# Substitutions in a helical minibinder against a DsrE family protein

## The starting interface

The starting design was a 63-residue minibinder of two helices, modelled against a DsrE family protein from the Terrabacteria group. All structures and outcomes described here came from computation, not from experiment.

Target sequence: MDHRRRWASWFWLAWLVLFTACSTGPAAQPVAPSPIEEPETVEAEPTAAPATEVITDSAALALETDHGLLINLTTDDTWSANMALNLATTARNQGLDPVVVFLNVRGVYLADRERMPATEGNSDLTIHEKIQALVDAGGQVIACPSCSEEAGLTQADYLDGVVIGEPGEIVPLLANSAITVISYPGPNRTE

Starting design: SLEEFFRNFEKMKRNWEARFRKLRRRAEEEGEDVAEEYEKLLKKFLREKKIYLDFLARMLAKL

Modelled complex:
């Protein structure tokens, strides 16, 4: 009689029942850590600080102390939003400044405290928690003023740290060559 | 609304099921020891589930 086999059966049964009852059980029995010594984690920092190859490949970014990122987030699609917030937080943690997430069109709904967007993929944080994490890292989350009005959202409806912007506040960022702009459009409705 | 909440709650649960299924596959098919990783993943799921259920409770209190 194998205790491990019976134990695994109990875990799987408990998993199914508990998950249906809005609980969770152990999904798998642990095994040894990855047998791969190290994936080439690709060490975000190449070995050589002034490695000539890195500098030649990164000339477009300029590696300026003021290089920034503006994310134009126009959708409440949780896959898109999850990626946009991951990128913003990563960029901020790597020293880009400013890092601004501009919520507009349907993107304003992501920050509505009276909504709970679905957690996406293998994320450890909710969308709301990711917004908070970005703000805590020193990033900015700005909601479009006209879009907020159209959506019926006031400052009090937004998560702490999300600010309804001033008209035209984003325009200087768009005109700044030290700021990269990335857009996350909504999914095609026919899809 | 309550319909929107439950749709999002079910999506959250499906995402977590997929994460646990991946971990199970590593343990069963590749013979990896995932005990510590499973415990960490379970704690994260229970924490997130509580966030959703607390939000639901606040919605229901407004009725």
């Amino acid at each position: 009689m194998d205790h491990r086999r019976r134990w695994a059966s109990w875990f799987w049964l408990a998993w199914l029942v508990l998950f249906t009852a809005c609980s969770t059980g152990p999904a798998a029995q642990p095994v040894a850590p990855s047998p791969i010594e190290e994936p080439e984690t690709v060490e975000a920092e190449p070995t050589a600080a002034p490695a000539t190859e890195v500098i030649t490949d990164s000339a477009a970014l300029a590696l300026e102390t003021d290089h920034g990122l503006l994310i134009n987030l126009t959708t409440d699609d949780t896959w898109s939003a999850n990626m946009a917030l991951n990128l913003a937080t990563t960029a901020r943690n790597q020293g880009l400044d400013p890092v601004v997430v501009f919520l507009n069109v349907r993107g304003v709904y992501l920050a509505d405290r009276e909504r709970m967007p679905a957690t996406e993929g293998n994320s450890d944080l909710t969308i709301h928690e990711k917004i908070q994490a970005l703000v805590d890292a020193g990033g900015q989350v700005i909601a479009c003023p006209s879009c907020s009005e159209e959506a019926g959202l006031t400052q009090a409806d937004y998560l702490d740290g999300v600010v309804i912007g001033e008209p035209g506040e984003i325009v200087p960022l768009l005109a700044n060559s030290a700021i990269t702009v990335i857009s996350y459009p909504g999914p095609n409705r026919t899809e | 609304s309550l319909e929107e909440f439950f749709r999002n709650f079910e999506k959250m649960k499906r995402n977590w099921e997929a994460r646990f299924r991946k971990l199970r596959r590593r343990a069963e098919e590749e013979g990896e020891d995932v005990a510590e990783e499973y415990e960490k993943l379970l704690k994260k799921f229970l924490r997130e589930k509580k966030i959703y259920l607390d939000f639901l409770a606040r919605m229901l209190a407004k009725l």

Both helices lay along a target loop running from E114 to T126. Binder N8, N15, R19 and Y52 hydrogen-bonded to its backbone, and salt bridges reached target E114, R115, E120, D124 and, beyond the loop, E129. The binder also rested on a hydrophobic stretch near the target's N terminus, including W12, W15 and F19. Each trial altered the current lead, the best design up to that point, and was compared with it.

## The loop from R113 to E120 and the binder's periphery

In trial 1, F55H ranked lower than the starting design. Binder F55 had packed against target E114, R115 and M116, whereas the variant could not be placed with confidence. The smaller, more polar histidine ring was probably a poorer partner for methionine and the aliphatic parts of its neighbours.

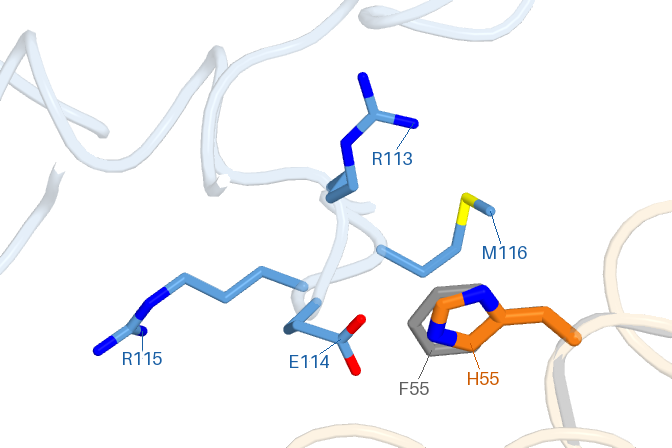
F55H beside target R113 to M116, with the old side chain in gray, the new one in orange and target residues in blue. The close-ups each come from a single predicted structure, whose polar contacts are dashed; only those that persist from model to model count as bonds in the text.

Trial 2 combined M12E with A35K and ranked far lower. Neither original residue had a steady target contact, yet no reliable pose emerged. Lost contacts therefore did not explain the result, although charging two nonpolar positions may have disturbed the binder's own packing.

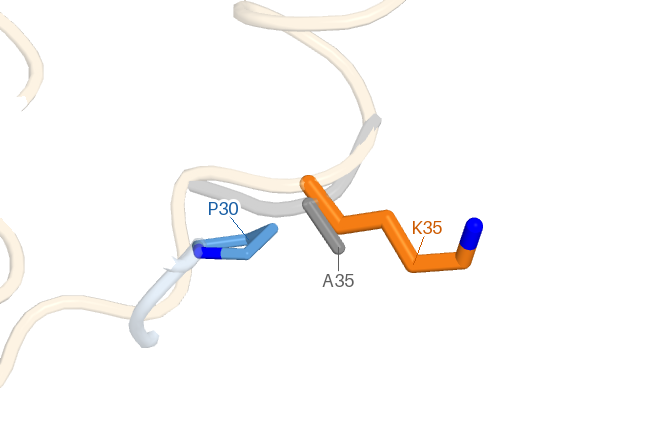
A35K near target P30, overlaid on the earlier pose.

K11L and L46F, in trial 3, also ranked far lower. Binder K11 had lain against target A118 and formed a salt bridge with E120, while binder L46 had no persistent partner. The variant's placement was uncertain. Leucine cannot keep that bridge, but its effect was not separated from the added bulk at position 46.

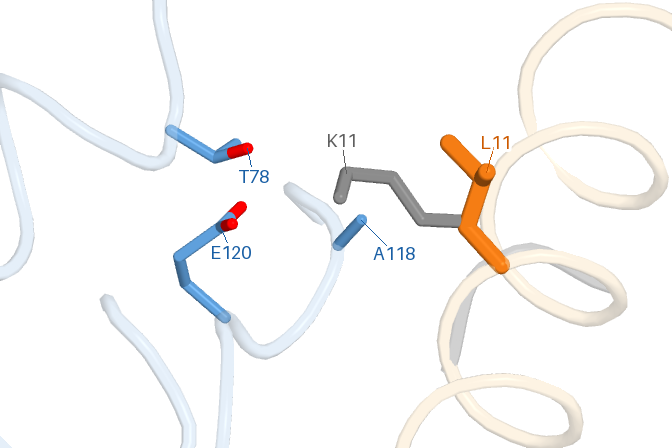
K11L with target T78, A118 and E120, overlaid on the earlier pose.

## The N-terminal hydrophobic stretch

With R24F and K43L, trial 4 ranked higher and became the current lead. Binder R24 had rested on target W12, whereas F24 only grazed target W7 and F11. Position 43 had no steady contact in either form. As the pose shifted, binder N15 moved its hydrogen bond from the backbone of target T119 to that of G121, and binder F45 left target F19. These changes did not clearly explain the gain, and both substitutions were carried forward.

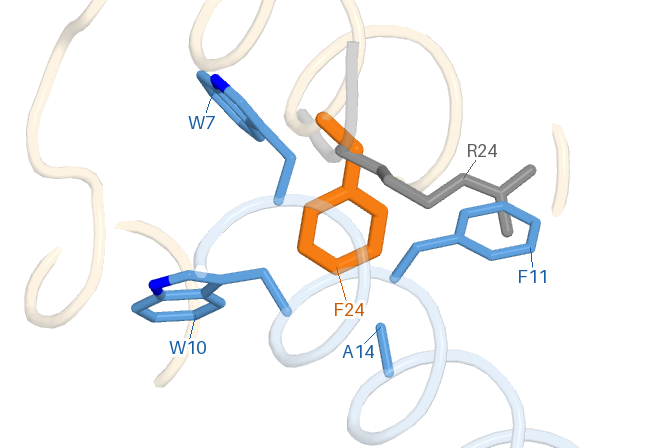
R24F with target W7, W10, F11 and A14, shown in the new pose.

## Along the loop from R113 to T126

Trial 5, pairing E4W with L43F, ranked far lower. Binder E4 had formed a salt bridge with target R115, L43 had no regular contact, and the variant lacked a dependable pose. Loss of the charge pair was a plausible cause, though neither substitution was tested alone.

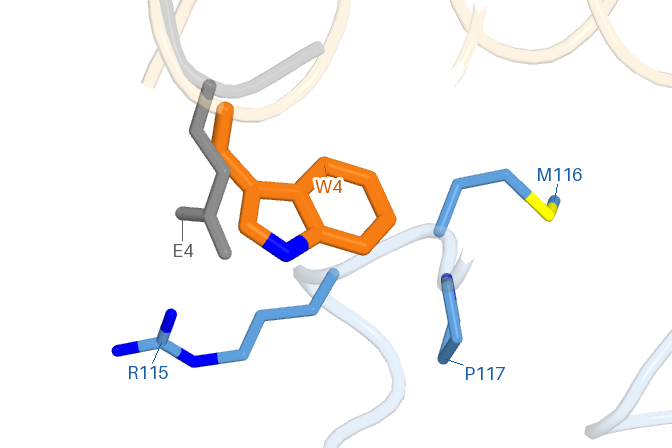
E4W beside target R115, M116 and P117, overlaid on the earlier pose.

N8Y ranked far lower in trial 6. The binder's asparagine had hydrogen-bonded to the backbone of target M116 and fitted against P117 and A118. With tyrosine, no convincing arrangement was found, suggesting that a large ring could not replace a short amide so close to the loop.

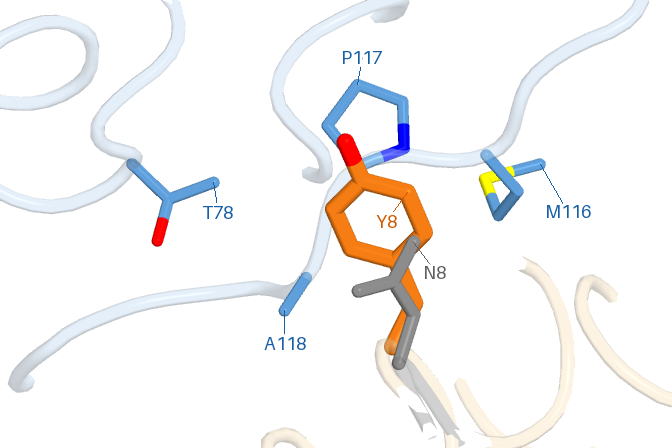
N8Y with target T78 and M116 to A118, overlaid on the earlier pose.

Trial 7 introduced N15F, which likewise ranked far lower. Binder N15 had touched target E120 and G121 and bonded to the G121 backbone, while the variant's pose was unresolved. Phenylalanine adds bulk and has no side-chain group for that bond, and either difference could have mattered.

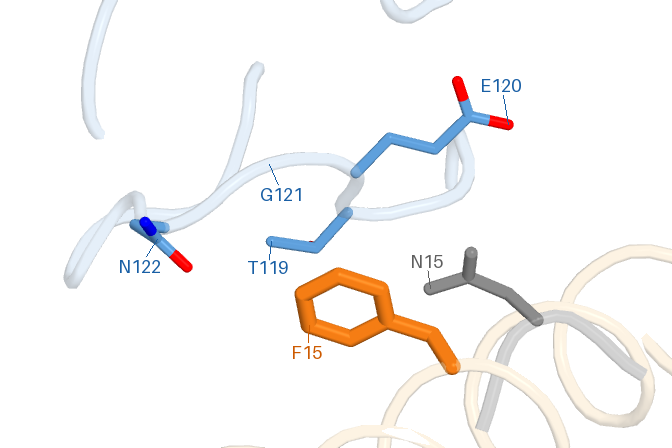
N15F beside target T119 to N122.

Together, K49A and F55H ranked far lower in trial 8. Binder K49 had only brushed target A21 and C22, and F55 had covered target E114 to M116. Again the complex could not be modelled confidently. Since F55H alone had been unfavorable on the starting design, it probably contributed, but the share due to K49A remained unclear.

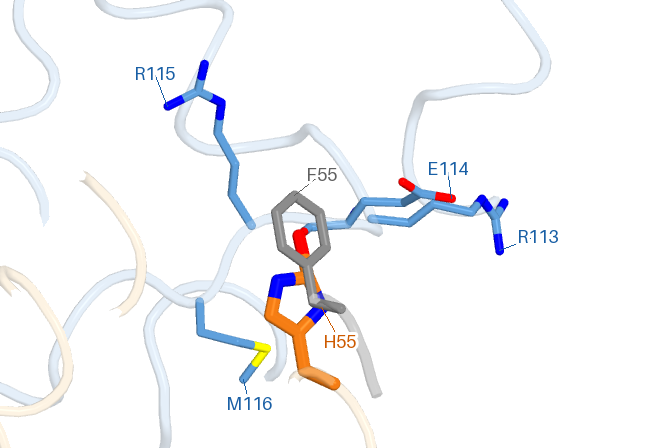
F55H beside target R113 to M116.

In trial 9, E48H ranked far higher and was carried into the current lead. Binder E48 had hydrogen-bonded to target T119 and packed against T119 and T126. In a shifted pose, histidine kept these interactions, added packing against target L125 and bonded to the backbone of D124. Its ring, which can donate a hydrogen bond, seemed to fit this bend more fully. Removing a negative charge near target D124 may also have helped.

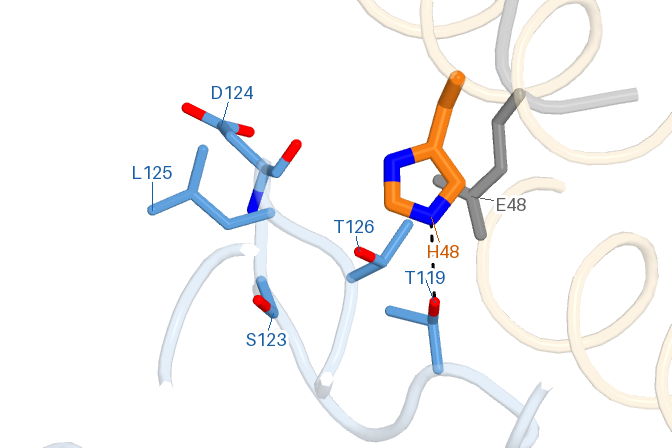
E48H among target T119 and S123 to T126.

## Aromatic contacts and the loop's acidic residues

F20D, the substitution in trial 10, ranked far lower. Binder F20 had leaned on target W15, but aspartate found no lasting partner. The pose moved, and despite some new contacts elsewhere, binder R19 lost its salt bridge to target D124 and its bond to the S123 backbone. A small charged group appeared ill suited to this hydrophobic surface.

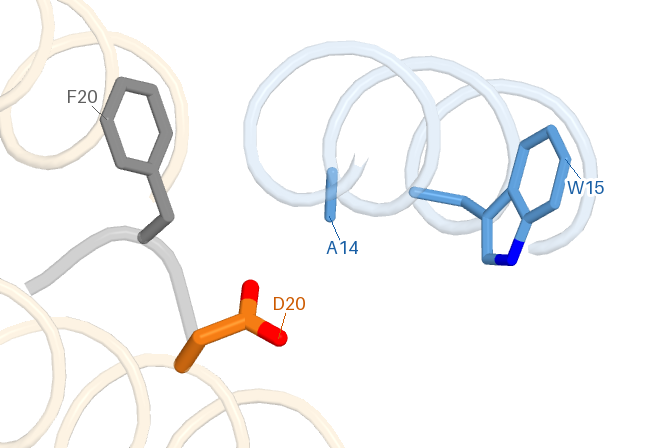
F20D near target A14 and W15.

Trial 11 tested K11R, which ranked about level with the current lead and was not kept. Although the pose shifted, arginine reproduced lysine's packing on target A118 and its salt bridge with E120. Either long, positive side chain appeared adequate.

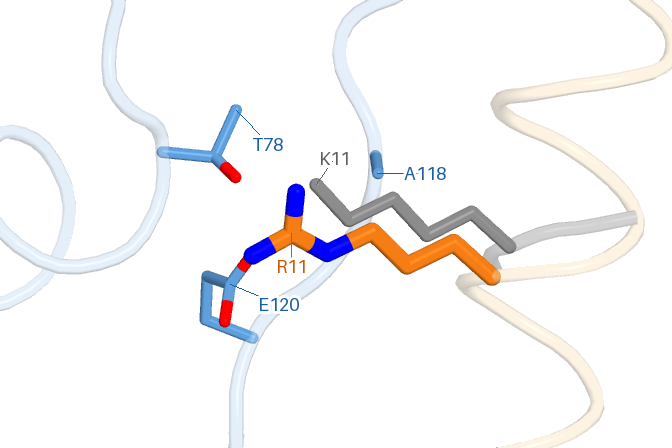
K11R with target T78, A118 and E120.

The pair W16N and R19H ranked far lower in trial 12. Binder W16 had made only glancing contact with target S123 and D124, whereas R19 had packed on target N122, bonded to the S123 backbone and paired with D124. No trustworthy pose remained. Histidine lacks arginine's reach and dependable charge, though removing the large tryptophan may also have been costly.

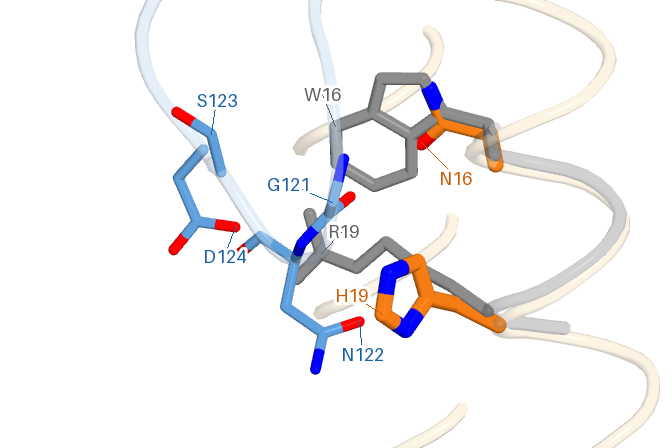
R19H and W16N beside target G121 to D124, overlaid on the earlier pose.

Trial 13, with E17D and Y52N, ranked far lower as well. Binder E17 had lain against target W15 and F19, contacts that aspartate did not maintain. Binder Y52 had packed on target M116 and hydrogen-bonded to T119 and to the backbone at P117 and T119, while asparagine scarcely reached M116. Losing the tyrosine's network seemed the likelier cause, but the substitutions were not isolated.

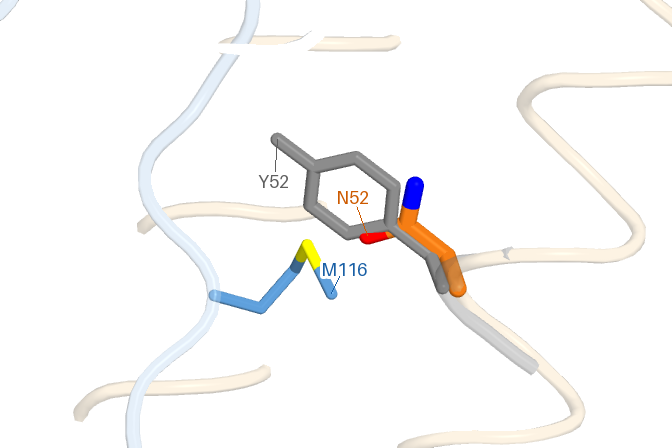
Y52N near target M116, shown in the new pose.

## The region from N122 to E129

L46E with I51V ranked higher in trial 14, and both entered the current lead. Position 46 had no steady target contact before or after, and valine packed on target T126 as isoleucine had. The pose adjusted so that binder Y52 also met T126. The smaller valine may have made room for this, although a contribution from L46E could not be excluded.

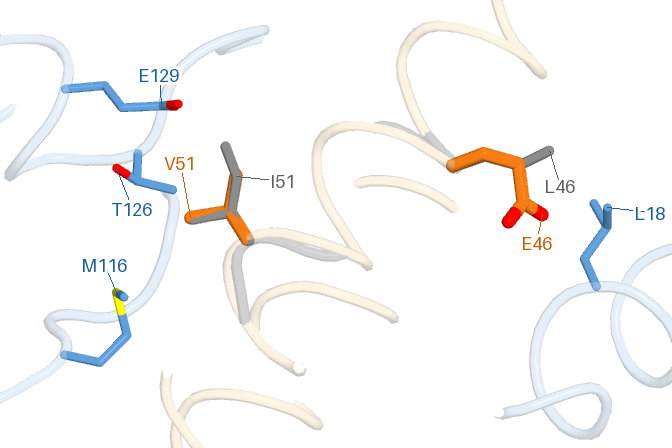
I51V and L46E with target L18, M116, T126 and E129, shown in the new pose.

Trial 15 joined E17D to R19G and ranked far lower. Binder E17 by then had no steady contact, and D17 gained one with target F19. Glycine merely skimmed target N122, giving up arginine's backbone bonds to N122 and S123 and its bridge to D124. Binder V51 and Y52 also left target T126. As in trial 12, the result was consistent with a need for arginine at position 19, without proving it.

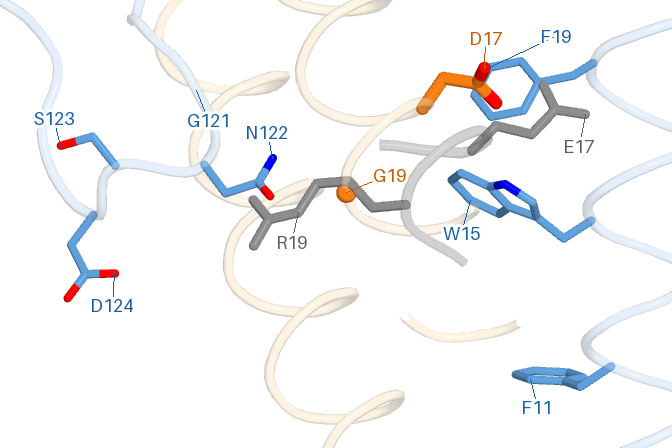
R19G and E17D with target F11, W15, F19 and G121 to D124.

When K11R was combined with R47M in trial 16, the design ranked far lower. Position 11 retained its contacts with target T78, A118 and E120. Binder R47 had touched target Q29, bonded to the D124 backbone and formed a salt bridge with E129, none of which methionine preserved. Because K11R alone had been neutral on an earlier lead, R47M was the more probable cause.

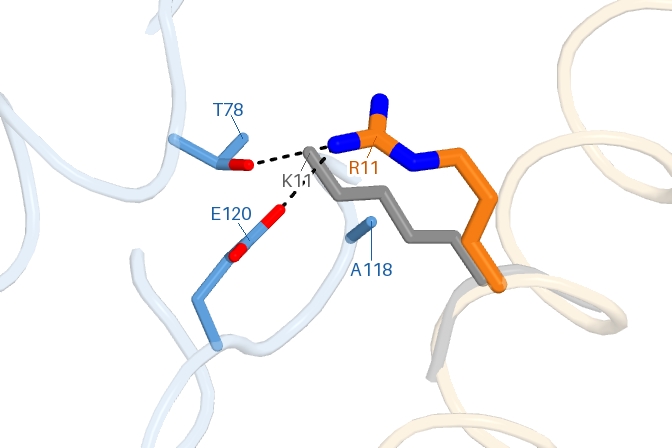
K11R with target T78, A118 and E120, shown in the new pose.

## The binder's first helix

N8V ranked lower in trial 17. Valine still met target A118 but lost asparagine's contact with P117 and its bond to the M116 backbone, and binder E4 no longer paired with target R115. Taken with N8Y, this suggested that the site favored a compact side chain able to hydrogen-bond.

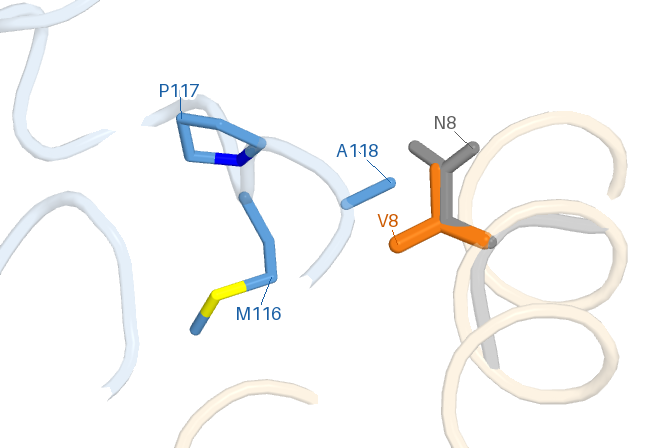
N8V beside target M116, P117 and A118, shown in the new pose.

In trial 18, R21M left the ranking essentially unchanged and was not retained. The pose shifted, but neither side chain engaged the target steadily, as would fit a position outside the main interface.

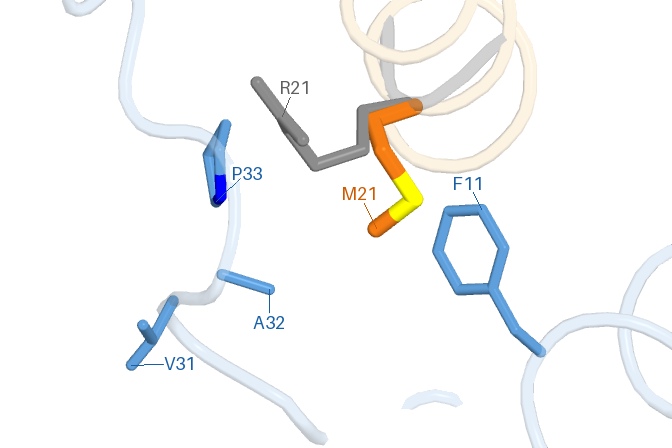
R21M with target F11 and V31 to P33, shown in the new pose.

## The interface as a whole

The best design was that of trial 14, carrying R24F, K43L, L46E, E48H and I51V. It ranked far higher than the starting design, and its interface was predicted with confidence.

Final design: SLEEFFRNFEKMKRNWEARFRKLFRRAEEEGEDVAEEYEKLLLKFERHKKVYLDFLARMLAKL

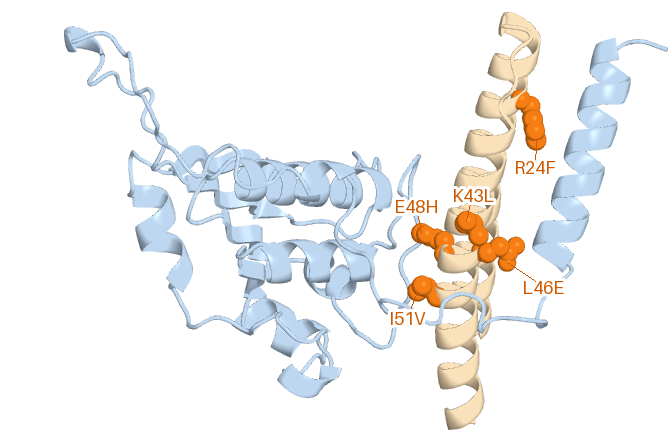
The final complex, with the target in pale blue, the binder in pale orange and side chains that differ from the start as orange spheres.

The predictions favored a binder that followed the target loop from R113 to T126 and hydrogen-bonded to its backbone. On the binder, this meant compact amides at positions 8 and 15, probably tyrosine at 52, and histidine at 48, which gave the largest gain. Phenylalanine was preferred at 55, against target M116 and its neighbours, and at 20, against the N-terminal aromatic residues. Valine sufficed at 51, beside target T126.

Long, positive side chains were favored opposite the target's acids: lysine or arginine at 11 for E120 and, judging from paired substitutions, arginine at 19 for D124 and at 47 for E129. The predictions argued against bulky rings at 8 and 15, valine at 8, aspartate at 20, histidine at 55, and combinations that shortened Y52 or removed the salt-bridging side chains at 4, 11, 19 or 47.